# Side-chain replacements in a minibinder against an actinomycete ankyrin repeat protein

The surface covered by the binder combined helices bearing several acidic side chains with loops presenting tryptophan, histidine and methionine. It belonged to an ankyrin repeat domain-containing protein from Actinomycetes, and its partner was a 63-residue minibinder. No binding measurements entered this work; all structures and outcomes were computed.

Target sequence: MENTWTPAHQAVEDEDAKTLARLLANGVDPDEVCHNMTLLTHAIDMEGDGALQSGSPLSVHTTAVLLAFGADPQLADPGGHTPLDLALSYGHNLATRLLQQHINAEDAPTQARG

Starting binder sequence: SRANVAIRIDALLNRIEAYPEGRDLRRRLVERLDRADELSDRELAALAEETEAAYEELRRRNQ

Predicted complex (target, then binder):
């Protein structure tokens, strides 16, 4: 029997940023929800959990791809956890900084005065 | 912190549900998580490790 991940969520589960980018470029919604996770919360969870389990340096690859394609950095999953909640729970400092940068850009000032 | 561990268990349970055997497993683990306030910090950490091991076994079986 096969799992029930969508193709984009499967790419996140596999930590396959290349496949994820191709799917997003072909029109997949960067905020797609599967099993109560957005792509972004799924990505941060995989990156944080993977680092904890392996002792390896934290990766930001799938998170960065999602943000580049317009994933909402503040969109909570259906369980009410935001991407920032998850990043902080893992001490995922790279994701925290990247999320904050994109959040600040969404609050872009009306001042384009340079 | 206990809140951080609970967030991680919730995330693991979402991933578990994607796999064929995962719905029943998620249901049983959620019953224990609903009583998490009754668990010591050590017991909550053990639940997290059990949930992680269950997830990895399901993922391995369904590769």
């Amino acid at each position: 029997m096969e799992n029930t991940w969508t193709p984009a969520h499967q790419a996140v589960e596999d930590e396959d940023a290349k496949t994820l980018a191709r799917l997003l470029a072909n029109g997949v919604d960067p905020d797609e929800v599967c099993h109560n996770m957005t792509l972004l919360t799924h990505a941060i969870d995989m990156e944080g959990d993977g680092a904890l389990q392996s002792g390896s340096p934290l990766s930001v690859h799938t998170t960065a791809v999602l943000l580049a394609f317009g994933a909402d950095p503040q969109l909570a999953d259906p369980g009410g956890h935001t991407p920032l909640d998850l990043a902080l729970s893992y001490g995922h400092n790279l994701a925290t900084r990247l999320l904050q940068q994109h959040i600040n850009a969404e609050d872009a000032p009306t001042q384009a005065r340079g | 912190s206990r809140a951080n561990v609970a967030i991680r268990i919730d995330a693991l349970l979402n991933r578990i549900e994607a796999y064929p055997e995962g719905r029943d497993l998620r249901r049983r683990l959620v019953e224990r998580l609903d009583r998490a306030d009754e668990l010591s910090d050590r017991e909550l950490a053990a639940l997290a490790e059990e949930t992680e091991a269950a997830y990895e076994e399901l993922r391995r079986r369904n590769q």

In the starting model, binder helix 1 ran from target Ser89 and Tyr90, past Asp45 and Met37, to Thr4 and Trp5. The following loop met the target's N-terminus, and helix 3 faced target Glu13 and Gln53. Each mutant was made from the incumbent, the best design up to that point. Residues below belong to the binder unless assigned to the target.

## 1. Mutant Y19W+E52I

The binder was modified through Y19W+E52I, and its predicted affinity fell sharply. In the loop, Tyr19 had hydrogen-bonded to target Trp5 and Glu13, whereas the bulkier tryptophan kept only the contact with target Asn3. On helix 3, Ile52 removed a negative charge near target Asp49 but lost touch with target Gln53. Either replacement could have been responsible.

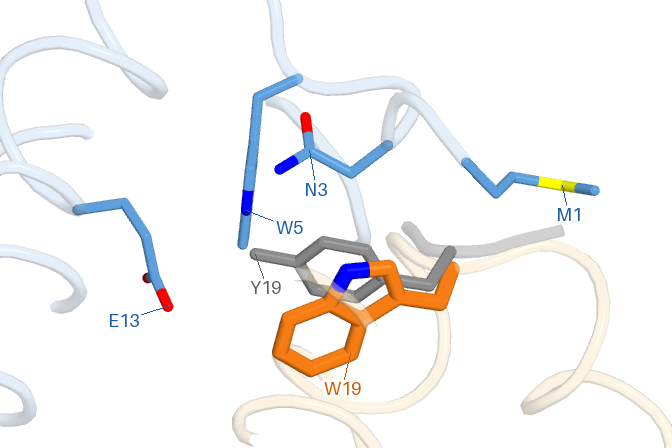
Y19W beside target Asn3, Trp5 and Glu13, with the old side chain gray, the new one orange and target residues blue. These views use one predicted model apiece and draw its polar contacts as dashes; some don't hold up in repeat predictions, and the text doesn't count them.

## 2. Mutant I7E+Y55W

Against the incumbent, I7E+Y55W was predicted to lose heavily on binding. The mutant could not be placed reliably. Ile7 on helix 1 had rested against target Leu86 and Ser89, where a carboxylate may have been unwelcome, and Trp55 lacked the hydroxyl that Tyr55 had offered target Glu13.

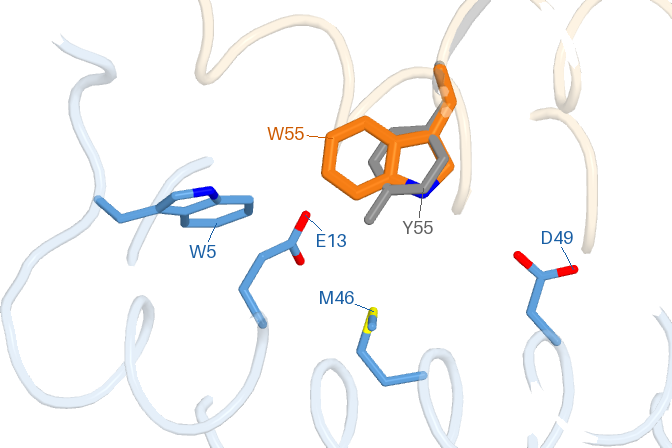
Y55W superimposed on the incumbent's pose, near target Trp5, Glu13, Met46 and Asp49.

## 3. Mutant N14R+A18R

The N14R+A18R mutant was expected to bind far less avidly than the incumbent. No dependable binding mode emerged. On helix 1, Asn14 had touched target Met37, while Ala18 had lain close enough to target Thr4 for a hydrogen bond between backbones. Two long arginines plausibly crowded this approach.

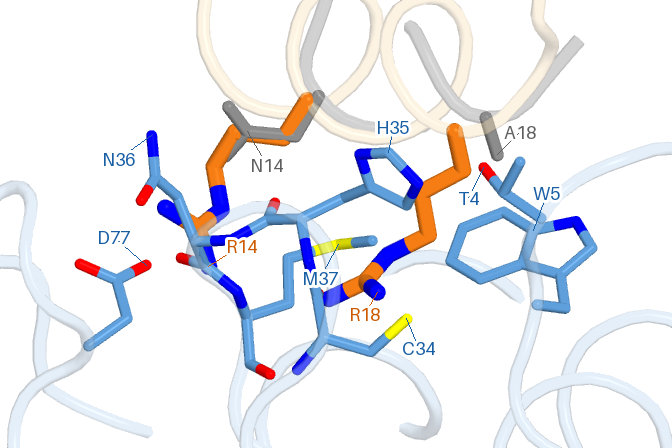
N14R+A18R overlaid on the incumbent's pose, with target Thr4, Trp5, His35 and Met37.

## 4. Mutant N14R+A18Q

With N14R+A18Q, modelled affinity dropped steeply. Placing a neutral glutamine near target Thr4 and Trp5 still left the complex uncertain. Suspicion fell on Arg14, shared with the previous mutant, although it was never tested alone.

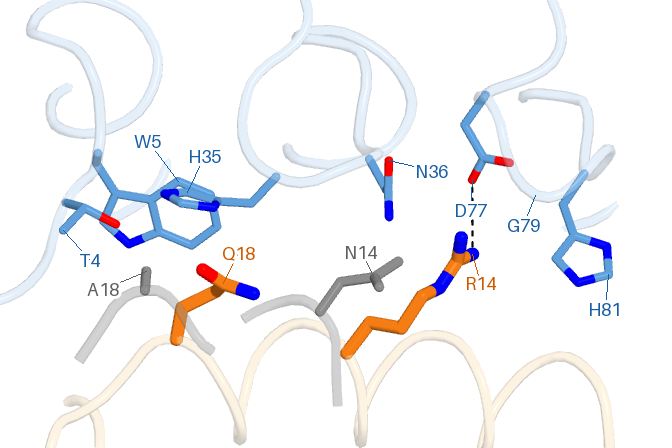
N14R+A18Q with target Thr4, Trp5, His35 and Asp77.

## 5. Mutant Y55N

Set against the incumbent, Y55N lost by a wide margin in predicted binding. Tyr55 had extended from helix 3 to lie against target Glu13 and hydrogen-bond to it, whereas asparagine merely grazed target Asp49. This single replacement suggested that polarity was insufficient without the reach of the phenolic ring.

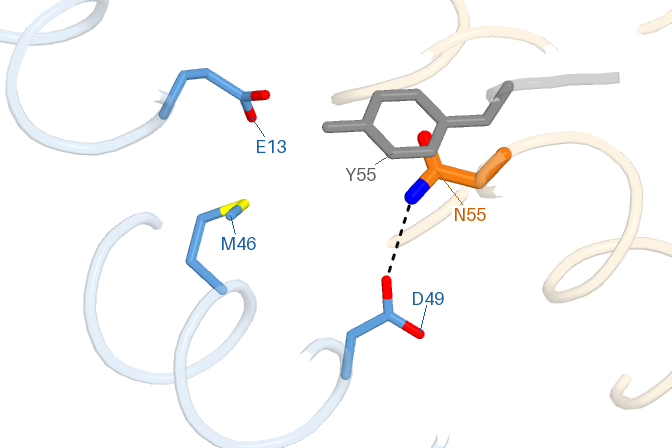
Y55N with target Glu13, Met46 and Asp49.

## 6. Mutant R15G+E56M

The R15G+E56M mutant was predicted to hold the target much more weakly than the incumbent did. Its position was unresolved. From helix 1, Arg15 had contacted target Trp5, Met37, His42 and Met46 and formed salt bridges with target Asp45 and Asp49; Glu56 on helix 3 had only brushed target Gln53. Glycine, which lacks a side chain and destabilizes helices, was the likelier cause.

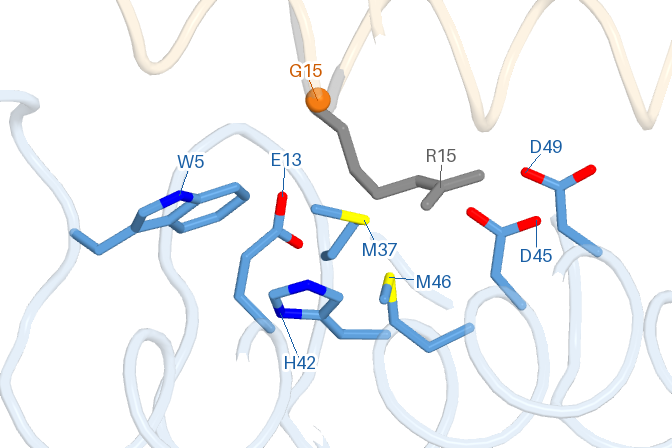
R15G placed on the incumbent's pose, among target Trp5, Met37, His42, Asp45 and Asp49.

## 7. Mutant Y19L+Y55R

Introducing Y19L+Y55R greatly lowered the computed affinity. Leu19 made no lasting contact, while Arg55 formed a salt bridge with target Glu13. Charge pairing apparently could not compensate for the removal of both tyrosines.

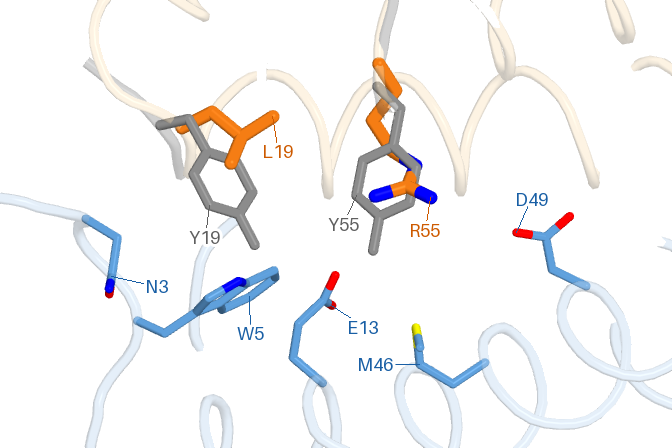
Y19L+Y55R with target Asn3, Trp5 and Glu13.

## 8. Mutant R15H+P20D

Compared with the incumbent, R15H+P20D fell far behind on predicted binding. No trustworthy arrangement was found. Histidine, shorter and mostly neutral, probably could not reproduce the salt bridges of Arg15, and Asp20 put a negative charge where the loop's proline had met target Met1 and Glu2.

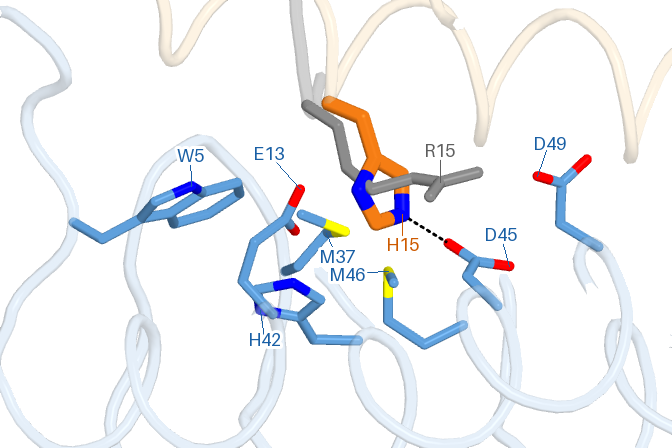
R15H with target Trp5, His42, Asp45 and Asp49.

## 9. Mutant Y19F+E52P

The Y19F+E52P mutant was expected to bind less avidly than the incumbent. Lacking a hydroxyl, Phe19 touched target Asn3 but made no hydrogen bonds to target Trp5 or Glu13. Pro52 still met target Gln53, though it may have strained helix 3, and Arg15 lost its salt bridge with target Asp49. These effects could not be separated.

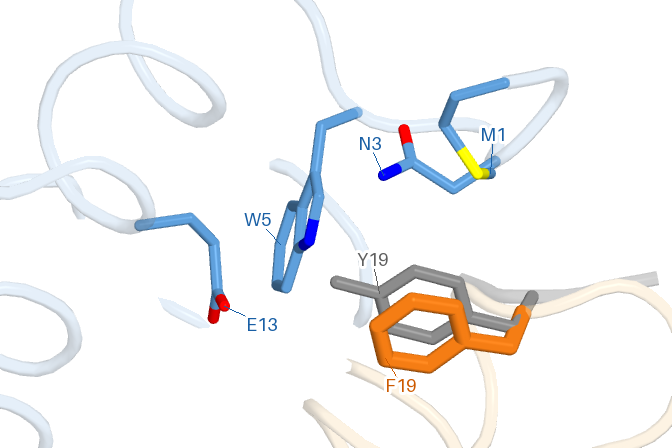
Y19F with target Asn3, Trp5 and Glu13.

## 10. Mutant N14S

When the binder was altered through N14S, its predicted affinity fell sharply. Shortening this one side chain left the binding mode uncertain. The amide of Asn14 may have fitted particularly well beside target Met37, but that modest contact did not fully explain the loss.

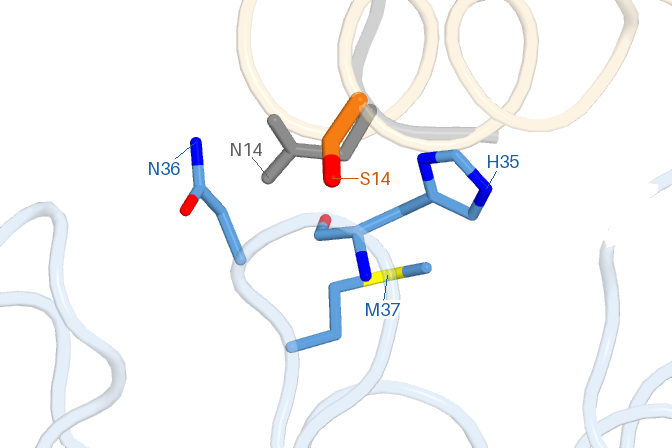
N14S superimposed on the incumbent's pose, beside target His35, Asn36 and Met37.

## 11. Mutant E17Y+A18N

Against the incumbent, E17Y+A18N roughly tied on predicted binding and was not retained. At the end of helix 1, Tyr17 met target His35 as glutamate had. Asn18 exchanged the hydrogen bonds with target Thr4 for one to the backbone of target Trp5, perhaps an even trade. Tyr19 lost its bond to target Glu13, suggesting that this bond was dispensable.

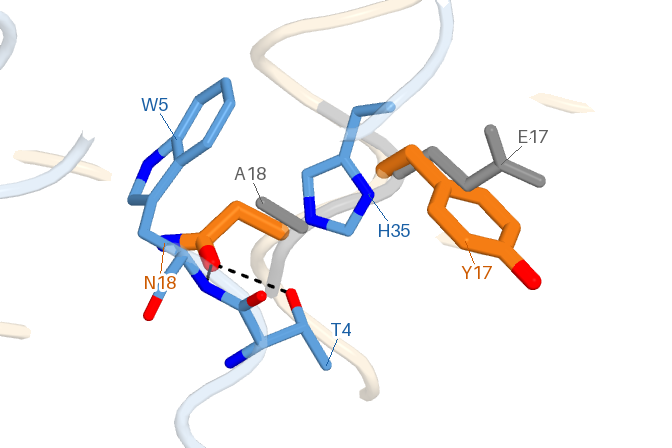
E17Y+A18N with target Thr4, Trp5 and His35.

## 12. Mutant N4S+R8Y

The N4S+R8Y mutant was modelled as binding far less tightly than the incumbent. Early in helix 1, Ser4 hydrogen-bonded to the backbone of target Ser89, as Arg8 had before, and Tyr8 engaged target Asp49, Leu52 and Tyr90. However, Asp10 lost its bond to target His81, and Arg15 its salt bridge with target Asp45. Removing a positive charge near this acidic surface may have outweighed the new contacts.

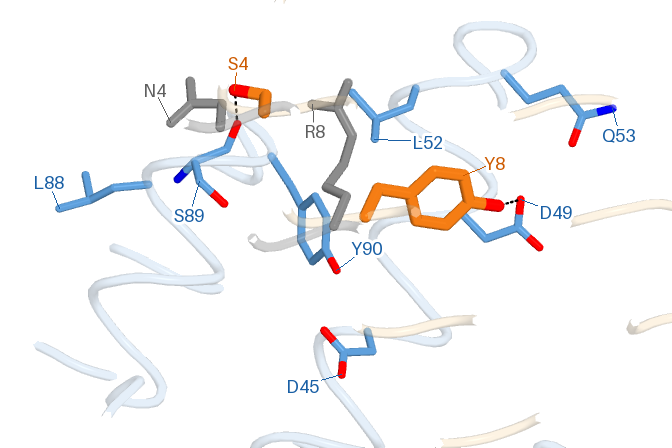
N4S+R8Y with target Asp49, Leu52, Ser89 and Tyr90.

## 13. Mutant E56Q+R59K

Modification through E56Q+R59K raised the predicted affinity, and this mutant became the incumbent. On helix 3, Lys59 kept arginine's hydrogen bond to the backbone of target Glu13 and added packing and a salt bridge with that residue. Gln56 had no persistent partner but removed a negative charge, so either replacement may have helped.

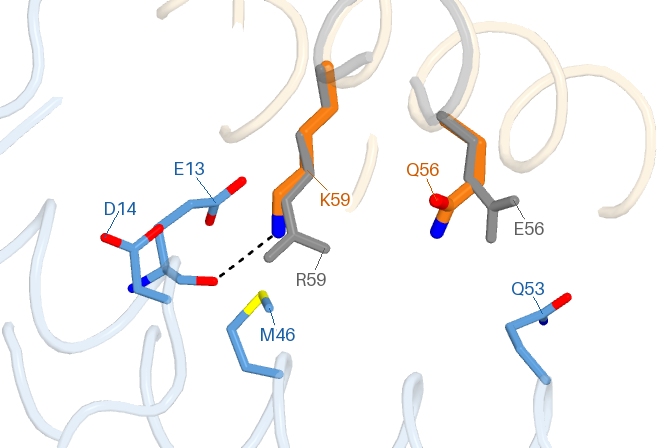
E56Q+R59K with target Glu13, Asp14 and Gln53.

## 14. Mutant R15H+Y55A

Against the new incumbent, R15H+Y55A was predicted to lose badly on binding. The complex could not be modelled with confidence. The mutant lacked both the arginine that paired with target Asp45 and Asp49 and the tyrosine on target Glu13, so the result agreed with earlier losses at these positions.

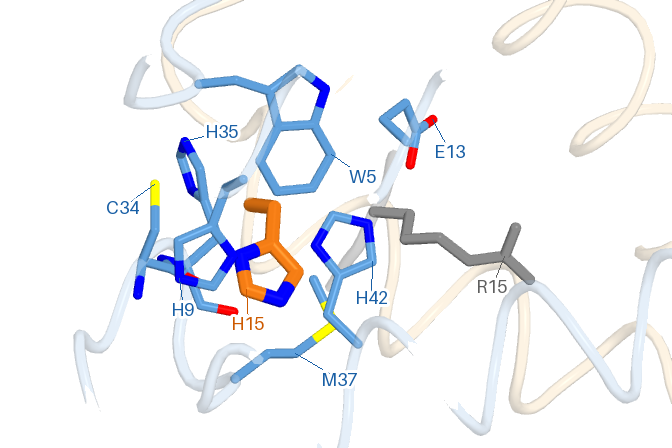
R15H overlaid on the incumbent's pose, near target Trp5, Glu13, Met37 and His42.

## 15. Mutant A11V+K59Q

The A11V+K59Q mutant was expected to bind much less avidly than the incumbent. Its placement was unreliable. Ala11, in the middle of helix 1, had lain against target Asp45, a poor partner for a branched hydrocarbon, and neutral Gln59 could not form a salt bridge with target Glu13. Both may have contributed.

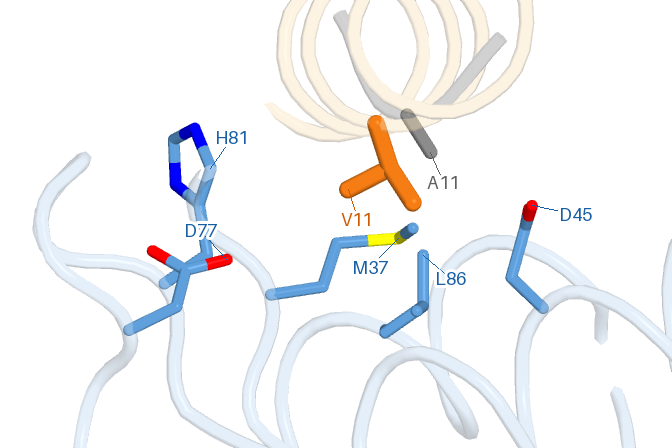
A11V with target Asp45, Asp77, His81 and Leu86.

## 16. Mutant A11R

The binder was changed through A11R, and its computed affinity rose, making it the incumbent. Where alanine had touched only target Asp45, arginine formed salt bridges with target Asp45 and Asp77, hydrogen-bonded to target Thr41 and lay along target Leu86. Arg15 gave up its bridge to target Asp45, while Arg8 gained one to target Asp49. The site apparently had room for a long, flexible cation.

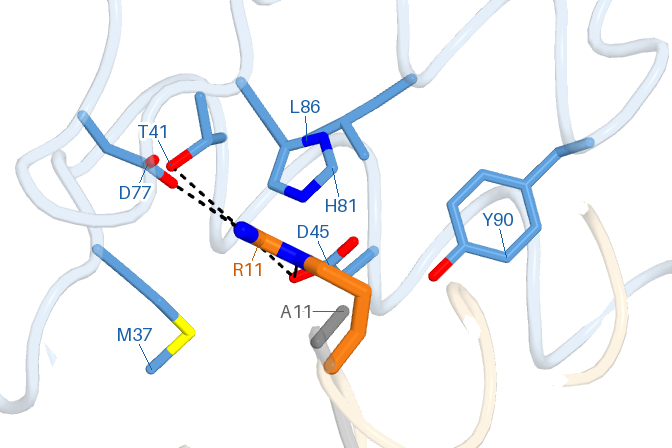
A11R with target Thr41, Asp45, Asp77 and Leu86.

## 17. Mutant G22A+E52Q

Against the incumbent, G22A+E52Q won on predicted binding and was carried forward. Gln52 preserved the contact with target Gln53 without holding a like charge near target Asp49. Ala22 made no stable contact but may have stiffened the loop, where Pro20 gained target Thr4 and Tyr19 lost its packing against target Trp5 and its bond to target Glu13. Neither replacement could be credited alone.

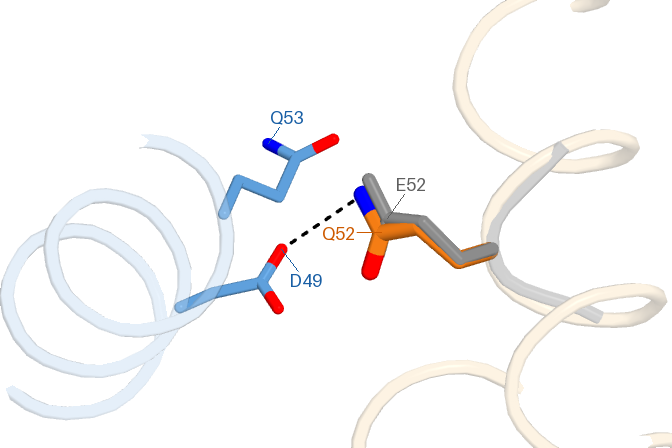
E52Q with target Asp49 and Gln53.

## 18. Mutant R11K+N14G

The R11K+N14G mutant was predicted to bind far less avidly than the incumbent. Lys11 kept the salt bridge with target Asp77 and bonded to target His81, but lost the bridge to target Asp45 and the bond to target Thr41. Gly14 scarcely reached target Met37. Given the result for N14S, removing Asn14 might have sufficed to cause the loss.

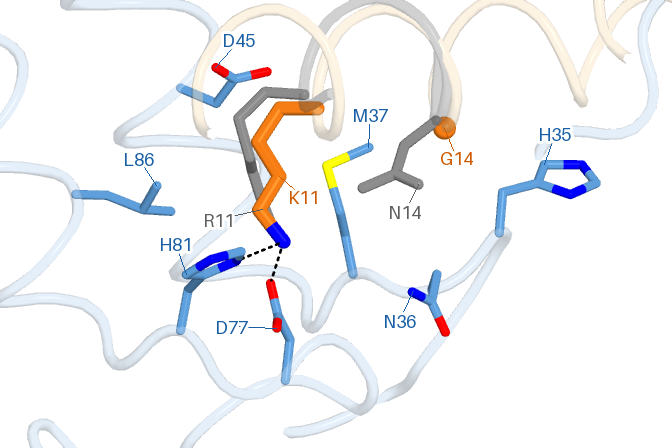
R11K+N14G with target Met37, Asp45, Asp77 and His81.

## The final design and the target's preferences

The best design carried A11R+G22A+E52Q+E56Q+R59K. Its interface was modelled with confidence, and its predicted binding was far better than that of the starting design.

Final binder sequence: SRANVAIRIDRLLNRIEAYPEARDLRRRLVERLDRADELSDRELAALAEETQAAYQELKRRNQ

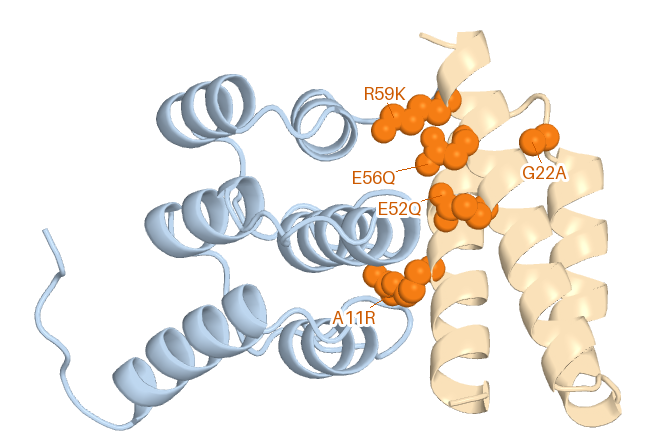
The final complex, with the target pale blue, the binder pale orange and the replaced side chains shown as orange spheres.

On helix 1, the predictions favored long cationic side chains facing the target's acids: Arg11 between target Asp45 and Asp77, and Arg15 reaching target Asp49 while lying against target Trp5, Met37, His42 and Met46. They also favored Asn14 beside target Met37. Ala18 allowed a close backbone approach to target Thr4, although asparagine was tolerated there together with Tyr17.

On helix 3, the preferred partners for target Glu13 were Tyr55 and Lys59, accompanied by neutral glutamines in place of the glutamates at 52 and 56; the lysine and glutamines were supported only by paired replacements. Every mutant lacking Tyr19 fared worse, but each carried a second change, and this residue retained only its contact with target Asn3 in the final model.

The predictions argued most directly against shortening Asn14 or Tyr55. Paired replacements further cautioned against removing Arg8 or Arg15 and against adding negative charge opposite this acidic surface.